# A nanobody against an NFACT RNA-binding domain

An aspartate sits in a loop of the target, an NFACT RNA-binding domain-containing protein, placing a negative charge beside strands rich in aromatic and aliphatic side chains. The nanobody variants described here were modelled against that site. All of their structures and binding effects were computed, and none was measured.

Target sequence: MNIEFSLTKSVDENAGVYYDKAKKNKKKLEGAHKALEESRAALAKLQKEEGKFWEKEEIKQAKRNRKKEWYEKFHWFFSSEGFLCIGGKDATSNEIVVKKHTEKEDLVFHTDMAGSPFFVIKKGQEAGETTINETAQAVGVYSKAWKLGHATADVFYVKPEQVTKEAQSGENLAKGSFMVYGKTLYVHPKLEYAIGLVEDRIIGGPESAVSKKTEKYIVVVPGRWKKSELAKKIKAKLQGGELDDIITFLPAGGGELVKKR

Starting nanobody: QVQLQESGGGLVQPGGSLRLSCAASGFDFEDGRMSWVRQAPGEGREWVSSIASDGGIMYYADSVKGRFTIARDNVKNTLYLLMDSLKSDDTAVYYCARGRMPGDYKFGSWGQGTQVTVSS

Structure prediction before any mutation:
């Protein structure tokens, strides 16, 4: 400790100078402690908020990384009767559905409009009329008939043995082309689809199928709203679900909301 | 006004081949399915084959499976039927038709037909 004396000041005046310095340093130290405590409190608050943020991000990552079922890369739904129905999204997936995911007990659905999906009801020869109508509805919804704003479509169904990829001359058909032999049966479905929320998961399908799974669903019809805008409206009405999942189930082309019946 | 004109029929021996054509006008040819239908003497009309609007799906009756090939040219507005391995049972007037299967042609138009005769 260094003590300085002024030669021009009394002993009492020199003592007062050192007392004032000590008082100033003590006040400065107390201010520094208060600032440190305030900084520690702010840091603790930010650490708590950071913990909540990372907890939310971990949940998001787990949802994004969930193991998907094999049929989720196709158009899909489970019918009111519990049958798995799958359909192609493009020419490549149509071929995969028909060639690799079609078995003798199934039913094969299509329309002859360009770019239309092939749908398969797994074990569909055991299915009732309700599943047949629901699957035809899905075919029509994912066809050009939706883009054109049609109220219905002409949908055909056959047994798997009636469909082949082999050309009659022994040449392979163009990608996405098929031959159909024998008698075909047909239905004229309404072009409506439903998007539903089951807990925090989005499902899509015919209203009669989706309504068996959840009361939280919205029906869509052909209309003026773009797919991305329609998905935002659906998400708002459902108060949940991932936007990208909603978009996945929506038909290509414009749509419009219908109130829950 | 819808117009359909078939051609390419004729007399051929069993096992022979013919190529039928149908020139179409007066409607949007690319908009729908096109069909071939035949009528033998004293018989009703029998659906033979259909082709989807883009040619991606071809439909055949079991009676012609493996022998007939349907095609369409949407640039030329023309429907074709290539008939191979012809049998006497194929003798008929062949009609080009607009629309679906037989019995589902409520709004389709028909051509005048072209005669195919399979005889020794």
């Amino acid at each position: 400790m260094n003590i300085e004396f002024s030669l021009t000041k009394s002993v009492d005046e020199n003592a007062g100078v050192y007392y004032d310095k000590a008082k100033k340093n003590k006040k400065k130290l107390e201010g520094a402690h208060k600032a440190l405590e305030e900084s520690r409190a702010a840091l603790a608050k930010l650490q708590k908020e950071e913990g909540k943020f990372w907890e939310k991000e971990e949940i998001k990552q787990a949802k994004r990384n969930r193991k998907k079922e094999w049929y989720e890369k196709f158009h899909w739904f489970f019918s009111s009767e519990g049958f798995l129905c799958i359909g192609g999204k493009d020419a490549t997936s149509n071929e995969i559905v028909v060639k690799k995911h079609t078995e003798k007990e199934d039913l094969v659905f299509h329309t002859d409009m360009a770019g239309s999906p092939f749908f398969v009801i797994k074990k569909g020869q055991e299915a009732g009329e309700t599943t047949i109508n629901e699957t035809a509805q899905a075919v029509g919804v994912y066809s050009k008939a939706w883009k054109l704003g049609h109220a219905t479509a002409d949908v055909f169904y056959v047994k798997p043995e009636q469909v082949t990829k082999e050309a009659q001359s022994g040449e392979n058909l163009a990608k996405g082309s098929f031959m159909v032999y024998g008698k075909t049966l047909y239905v004229h479905p309404k072009l409506e689809y439903a998007i539903g929320l089951v807990e925090d998961r989005i499902i899509g399908g015919p209203e009669s199928a989706v309504s068996k799974k959840t009361e939280k669903y919205i029906v869509v019809v052909p209309g003026r709203w773009k797919k991305s805008e329609l998905a935002k409206k659906i998400k708002a009405k459902l108060q949940g679900g991932e936007l990208d999942d909603i978009i996945t189930f929506l038909p290509a082309g414009g749509g419009e909301l219908v109130k829950k019946r | 006004q819808v117009q359909l004109q078939e051609s390419g029929g004729g007399l051929v021996q069993p096992g022979g081949s013919l190529r039928l054509s149908c020139a179409a006008s007066g409607f949007d040819f690319e908009d729908g399915r096109m069909s071939w239908v035949r009528q033998a003497p004293g018989e009703g009309r029998e659906w033979v084959s259909s082709i989807a609007s883009d040619g991606g799906i071809m439909y055949y009756a079991d009676s012609v499976k493996g022998r007939f090939t349907i095609a369409r040219d949407n640039v030329k507005n023309t429907l074709y039927l290539l008939m191979d391995s012809l049998k006497s049972d194929d003798t008929a007037v062949y009609y080009c038709a607009r629309g679906r299967m037989p019995g589902d042609y409520k709004f389709g138009s028909w051509g005048q037909g072209t005669q195919v005769t399979v005889s020794s």

Numbering runs sequentially along each chain and follows no antibody scheme. The aspartate is target D112, which at the start formed a salt bridge with binder R33 in CDR1 and lay against binder A52. The binder's CDR2 and adjoining framework ran alongside a target strand, with G56, M58 and Y60 making backbone hydrogen bonds to target F178, V180 and G182. In CDR3, binder R100 paired with target D154. Each variant was built on, and compared with, the best design so far, called the baseline.

## The CDR2 strand

By the model's reckoning, the G56Y variant was a stronger binder than the starting design. Glycine had offered only a backbone hydrogen bond to target F178. Tyrosine kept that bond and laid its side chain against target S177, while binder R33 lost some packing with D112 but retained the salt bridge. The gain probably came from covering loop surface that glycine could not reach. G56Y became the baseline.

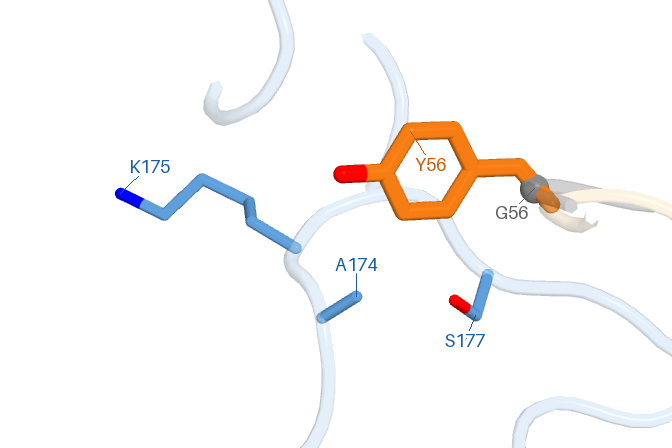
G56Y beside target A174, K175 and S177, with the old side chain in gray, the new one in orange and target residues in blue. Only one of the repeated predictions is pictured each time, with dashes for its possible hydrogen bonds; some don't hold up in repeat predictions, and the text doesn't count them.

R33I/M58I/Y59K greatly weakened predicted binding. In the baseline, binder R33 and Y59 both made polar contacts with target D112, the Y59 ring rested against target F156, V180 and T184, and M58 contributed backbone pairing. The variant could not be placed reliably, so its contacts are unknown. Removing the salt bridge while putting a lysine on a largely hydrophobic patch was plausibly costly, but no single substitution could be blamed.

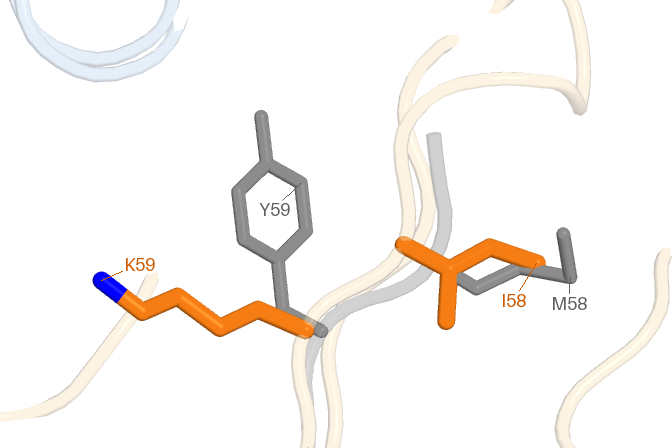
Y59K and M58I, with the old binder superimposed on the new pose and no target residue near enough to draw.

## CDR3 and the surroundings of target D112

With P102H in place, the nanobody was predicted to bind more loosely. The CDR3 proline had made no consistent target contact, and histidine only grazed target K183, T184 and Y186. Meanwhile the pose shifted, separating binder A52 from target D112 and binder Y59 from target T184. The marginal new contacts apparently did not repay that disturbance.

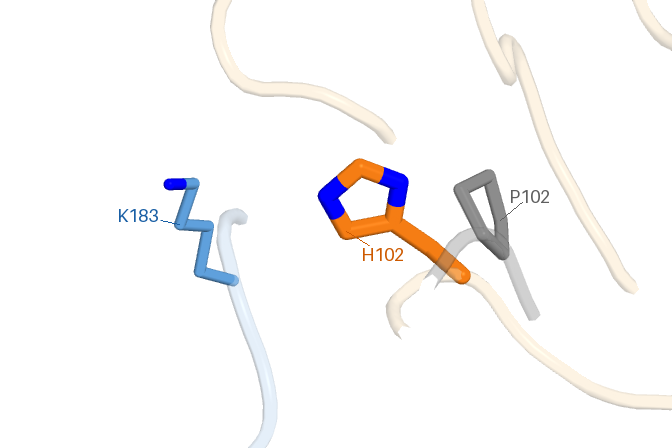
P102H near target K183, with the old binder overlaid on the new pose.

For R33A, the model expected binding to fall. The salt bridge to target D112 disappeared, and alanine hardly reached the carboxylate. Binder M101 picked up target Y186, while binder Y59 lost target T184. As a lone substitution, this was the cleanest evidence that the arginine was useful, most likely as a charge partner for the aspartate.

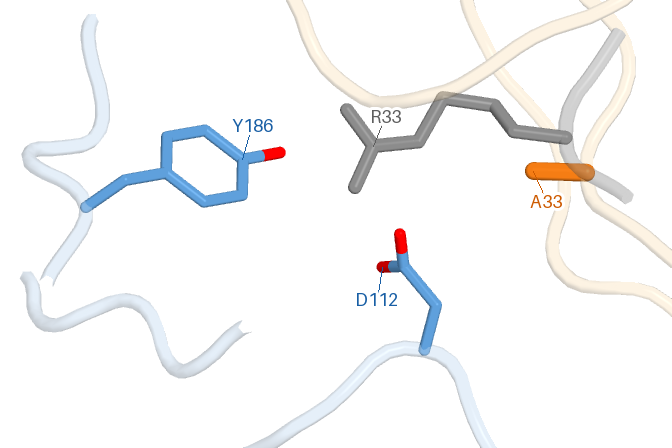
R33A with target D112 and Y186.

A52R/R100N/M101E lowered the computed affinity. Alanine 52 had simply rested against target D112, whereas arginine also reached M113 and hydrogen-bonded to the backbone of target T111 and M113. Binder Y59 gained a hydrogen bond to target H110 as well. In CDR3, however, N100 gave up the salt bridge to target D154, and E101 lost the methionine's contact with target T184. Those losses may have outweighed the new bonds, or the arginine may itself have been an awkward fit. The baseline still carried only G56Y.

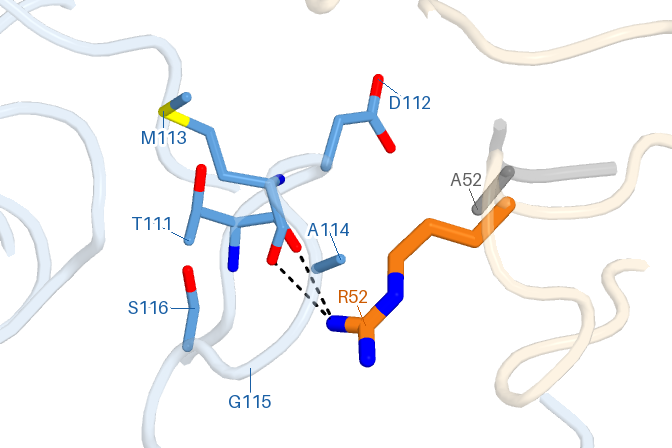
A52R beside the target segment from T111 to S116.

## Side chains along the paired strand

The M58F/Y59W variant came out of the model as a stronger binder than the baseline. F58 preserved the backbone bonds to target F178 and V180 and added side-chain contact with target L173 and M179. W59 gave up the tyrosine's hydrogen bond to target D112 and its contact with T184, lying instead across D112, F156 and V180.

The neighbours adjusted too. Binder Y56 reached target A114, binder I57 moved from target H110 to D112 and M113, and binder A52 and D54 loosened from that loop. Larger rings seem to have filled the surface flanking the paired backbones better, though their separate contributions were not resolved. Both were carried forward.

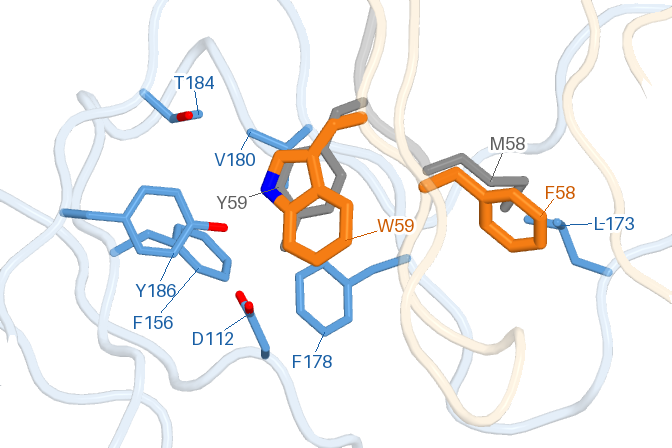
M58F and Y59W among target D112, F156, L173, F178 and V180.

R33Y/I57W/D104S sharply weakened modelled binding and left no trustworthy pose. In the baseline, binder R33 had engaged target D112 and Y186, I57 had nestled against target D112, M113 and F178, and D104 had only brushed target H188. Losing the arginine had already proved unfavorable, and tryptophan may have been too bulky for the isoleucine's space, but the uncertain structure could confirm neither explanation.

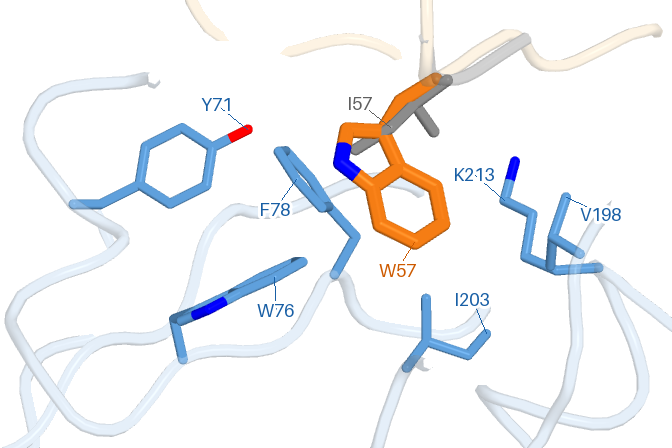
I57W with target Y71, W76, F78 and V198, the old binder superimposed on the new pose.

Once Y56G/W59Y/M101P was introduced, the nanobody was expected to bind far more loosely. G56 kept the backbone bond to target F178 and added one to S177, but lost the ring's contacts with target A114 and A174. Y59 retained only V180 from the tryptophan's target patch, and P101 no longer reached target Y186. Binder I57 also came away from target D112, M113 and F178. Backbone bonding apparently could not make up for so much lost side-chain packing.

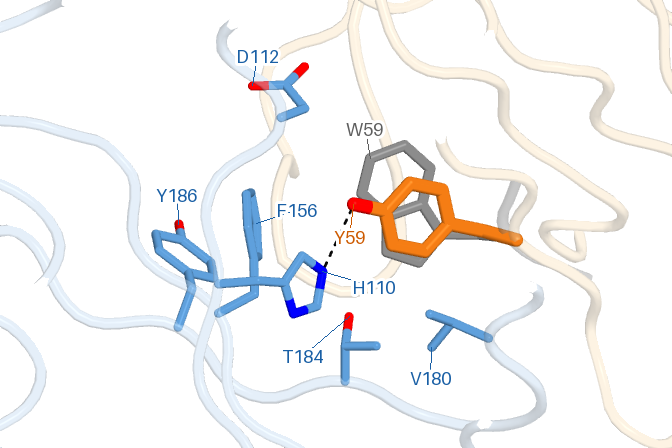
W59Y amid target H110, D112, F156 and V180.

## The CDR loops and the rim of the site

For Y56L/P102H/D104L, the model expected binding to rise. Leucine 56 let go of target A174 but maintained the A114 contact and the backbone bond to F178. In CDR3, H102 settled against target H188, where proline had had no regular partner, and L104 lay on target Y186, where aspartate had merely skimmed H188. Binder Y105 gained a hydrogen bond to the backbone of target T184. In exchange, binder R33 lost its bond to Y186, and binder R100 its salt bridge to target D154.

P102H had been unfavorable alone on an earlier baseline, so it either depended on its surroundings or was offset by the other substitutions. A reasonable inference is that this aromatic edge of the target suited packing by uncharged side chains. All three substitutions entered the baseline.

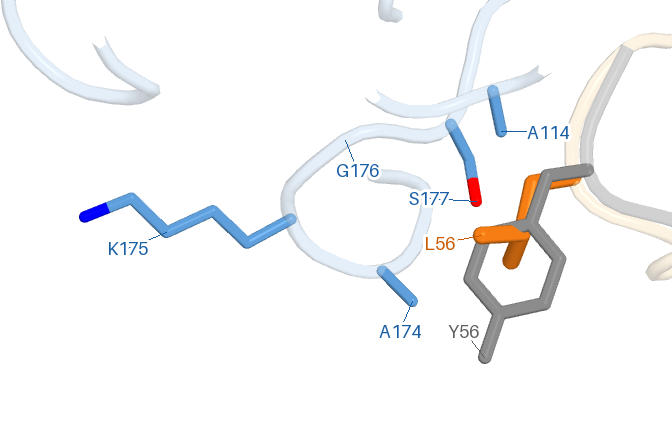
Y56L with target A114 and the segment from A174 to S177.

F29L left the predicted affinity about where it was. Neither side chain at this CDR1 position made lasting contact with the target, which fits the neutral result. A new hydrogen bond from binder D54 to the backbone of target A114 brought no evident benefit, and F29 was retained.

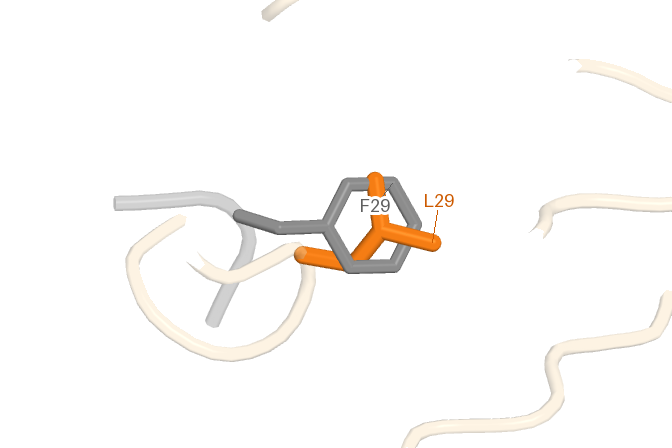
F29L, with no target residue close enough to be shown.

## CDR2 against the target's D112 loop

The model judged A52L/D54P/L56F a much weaker binder than the baseline. L52 pressed against target D112 and M113, where alanine had made only glancing contact with D112. P54, like the aspartate before it, scarcely met target A114, and F56 kept its backbone bond while exchanging target A114 for S177. Elsewhere, binder I57 traded target D112 and F178 for H110, and binder W59 lost D112. The leucine may have crowded these neighbours away from the aspartate, although proline could also have distorted the CDR2 turn.

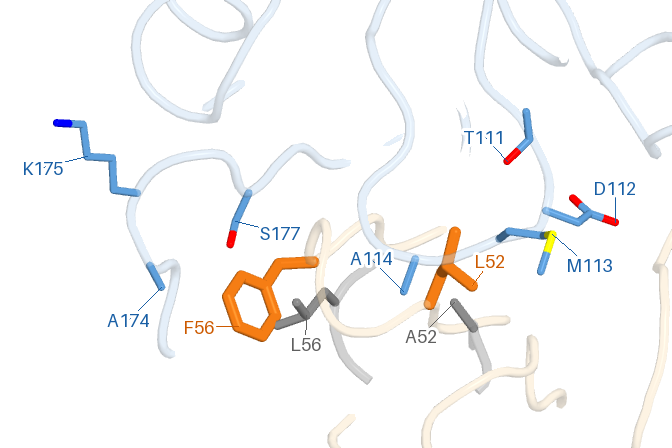
L56F and A52L with target D112, M113, A114 and S177.

L56R/W59Y/M101S weakened computed binding to the target. R56 held the backbone bond but lay along target G176 and S177 instead of A114. Y59 hydrogen-bonded to target H110 and kept V180, yet no longer covered D112 or F156, and S101 fell almost out of reach of target D154. Binder A52 and D54 drew closer to the loop, but I57 swapped target D112 and F178 for F118, and L104 left target Y186. As before, a return to tyrosine at 59 accompanied lost I57 contacts, suggesting that tryptophan helped seat its neighbour.

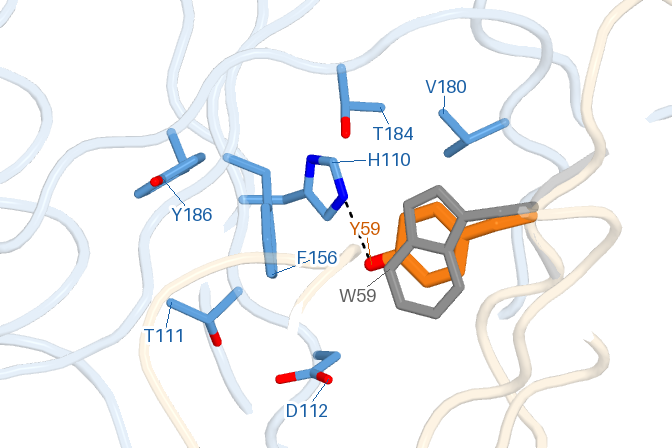
W59Y surrounded by target H110, T111, D112, F156 and V180.

With L56Y/I57V/Y105E, the nanobody was predicted to hold the target far more loosely, and no dependable binding mode emerged. The baseline contacts at stake were L56 with target A114, I57 with target D112 through A114 and F178, and Y105 with the backbone of target T184. Tyrosine at 56 had served well earlier, so suspicion falls more on the shorter valine or the charged glutamate, without any means of separating them.

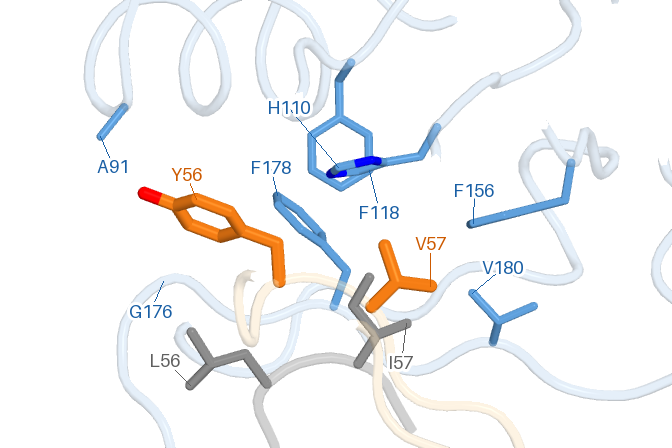
I57V and L56Y with target H110, F118, F156, G176 and F178.

## The CDR2 and CDR3 contact patches

For I57K/H102T/G103K, the model expected binding to drop steeply, and it could not settle on a pose. Binder I57 had been lodged between the target's D112 loop and F178, H102 had rested on target H188, and G103 had sat just within reach of target D154, Y186 and H188. Nearby aspartates did not make the lysines a successful combination. Perhaps position 57 needed a branched hydrophobic shape and position 103 had little room for a side chain.

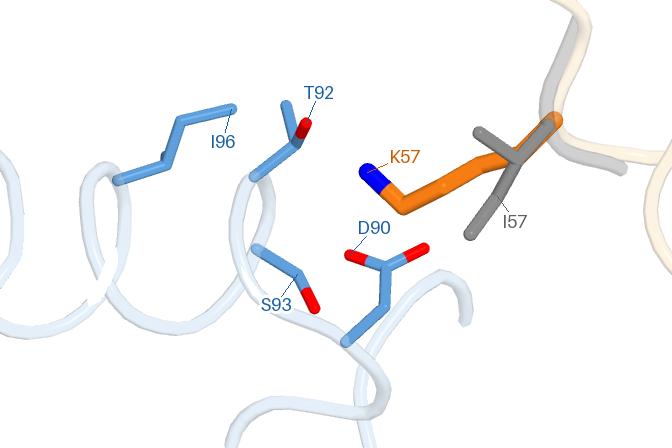
I57K near target D90, T92, S93 and I96, with the old binder overlaid on the new pose.

Y105F lowered the predicted affinity. Removing just the hydroxyl eliminated the hydrogen bond to the backbone of target T184, and the remaining ring found no stable contact. Binder R100 gained contact with target Y186 without making up the difference. This points to the hydroxyl as the useful part of Y105, which stayed in the baseline.

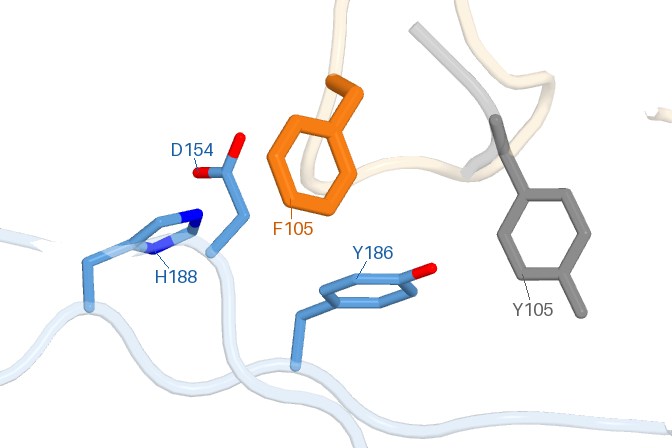
Y105F with target D154, Y186 and H188, the old binder superimposed on the new pose.

By the model's estimate, A52H/D54Q/L104S was a far weaker binder than the baseline. A52 and D54 had been on the fringe of target D112 and A114, while L104 had covered target Y186. The variant's placement was too uncertain for its contacts to explain the result. Crowding at 52 and loss of hydrophobic contact at 104 are both possible causes.

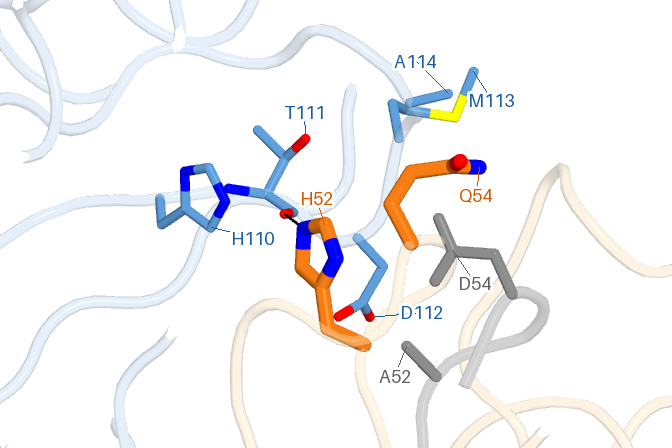
A52H and D54Q beside target H110 through A114.

## The assembled interface

The best design overall was the baseline established by Y56L/P102H/D104L. It differed from the start by G56L/M58F/Y59W/P102H/D104L and was predicted to bind far better, with a confidently modelled interface.

Final nanobody: QVQLQESGGGLVQPGGSLRLSCAASGFDFEDGRMSWVRQAPGEGREWVSSIASDGLIFWYADSVKGRFTIARDNVKNTLYLLMDSLKSDDTAVYYCARGRMHGLYKFGSWGQGTQVTVSS

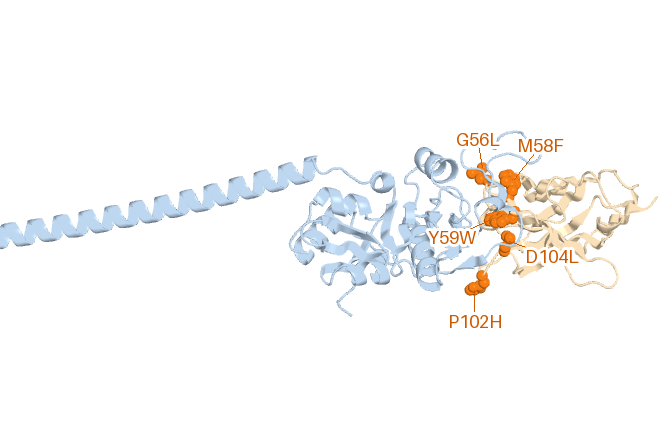
The final complex, with the target in pale blue, the binder in pale orange and side chains that differ from the start as orange spheres.

The predictions favor a binder that pairs its backbone at 56, 58 and 60 with target F178, V180 and G182, then packs the surface on either side. The preferred arrangement had leucine at 56, where tyrosine also improved on glycine, isoleucine at 57 against the target's D112 loop, phenylalanine at 58 on target M179, and tryptophan at 59 across target D112, F156 and V180. Arginine at binder position 33 supplied the aspartate's countercharge. Framework contacts with target Q168 and Y181 extended the interface but were never tested by substitution.

In CDR3, the predictions favor histidine at 102 together with leucine at 104, facing target H188 and Y186, and a tyrosine at 105 whose hydroxyl can reach the backbone of target T184. They argue directly against removing that hydroxyl or R33. Less directly, because the substitutions came in groups, they argue against enlarging A52, replacing I57 or M101, returning W59 to tyrosine, or introducing charged side chains along the paired CDR2 strand.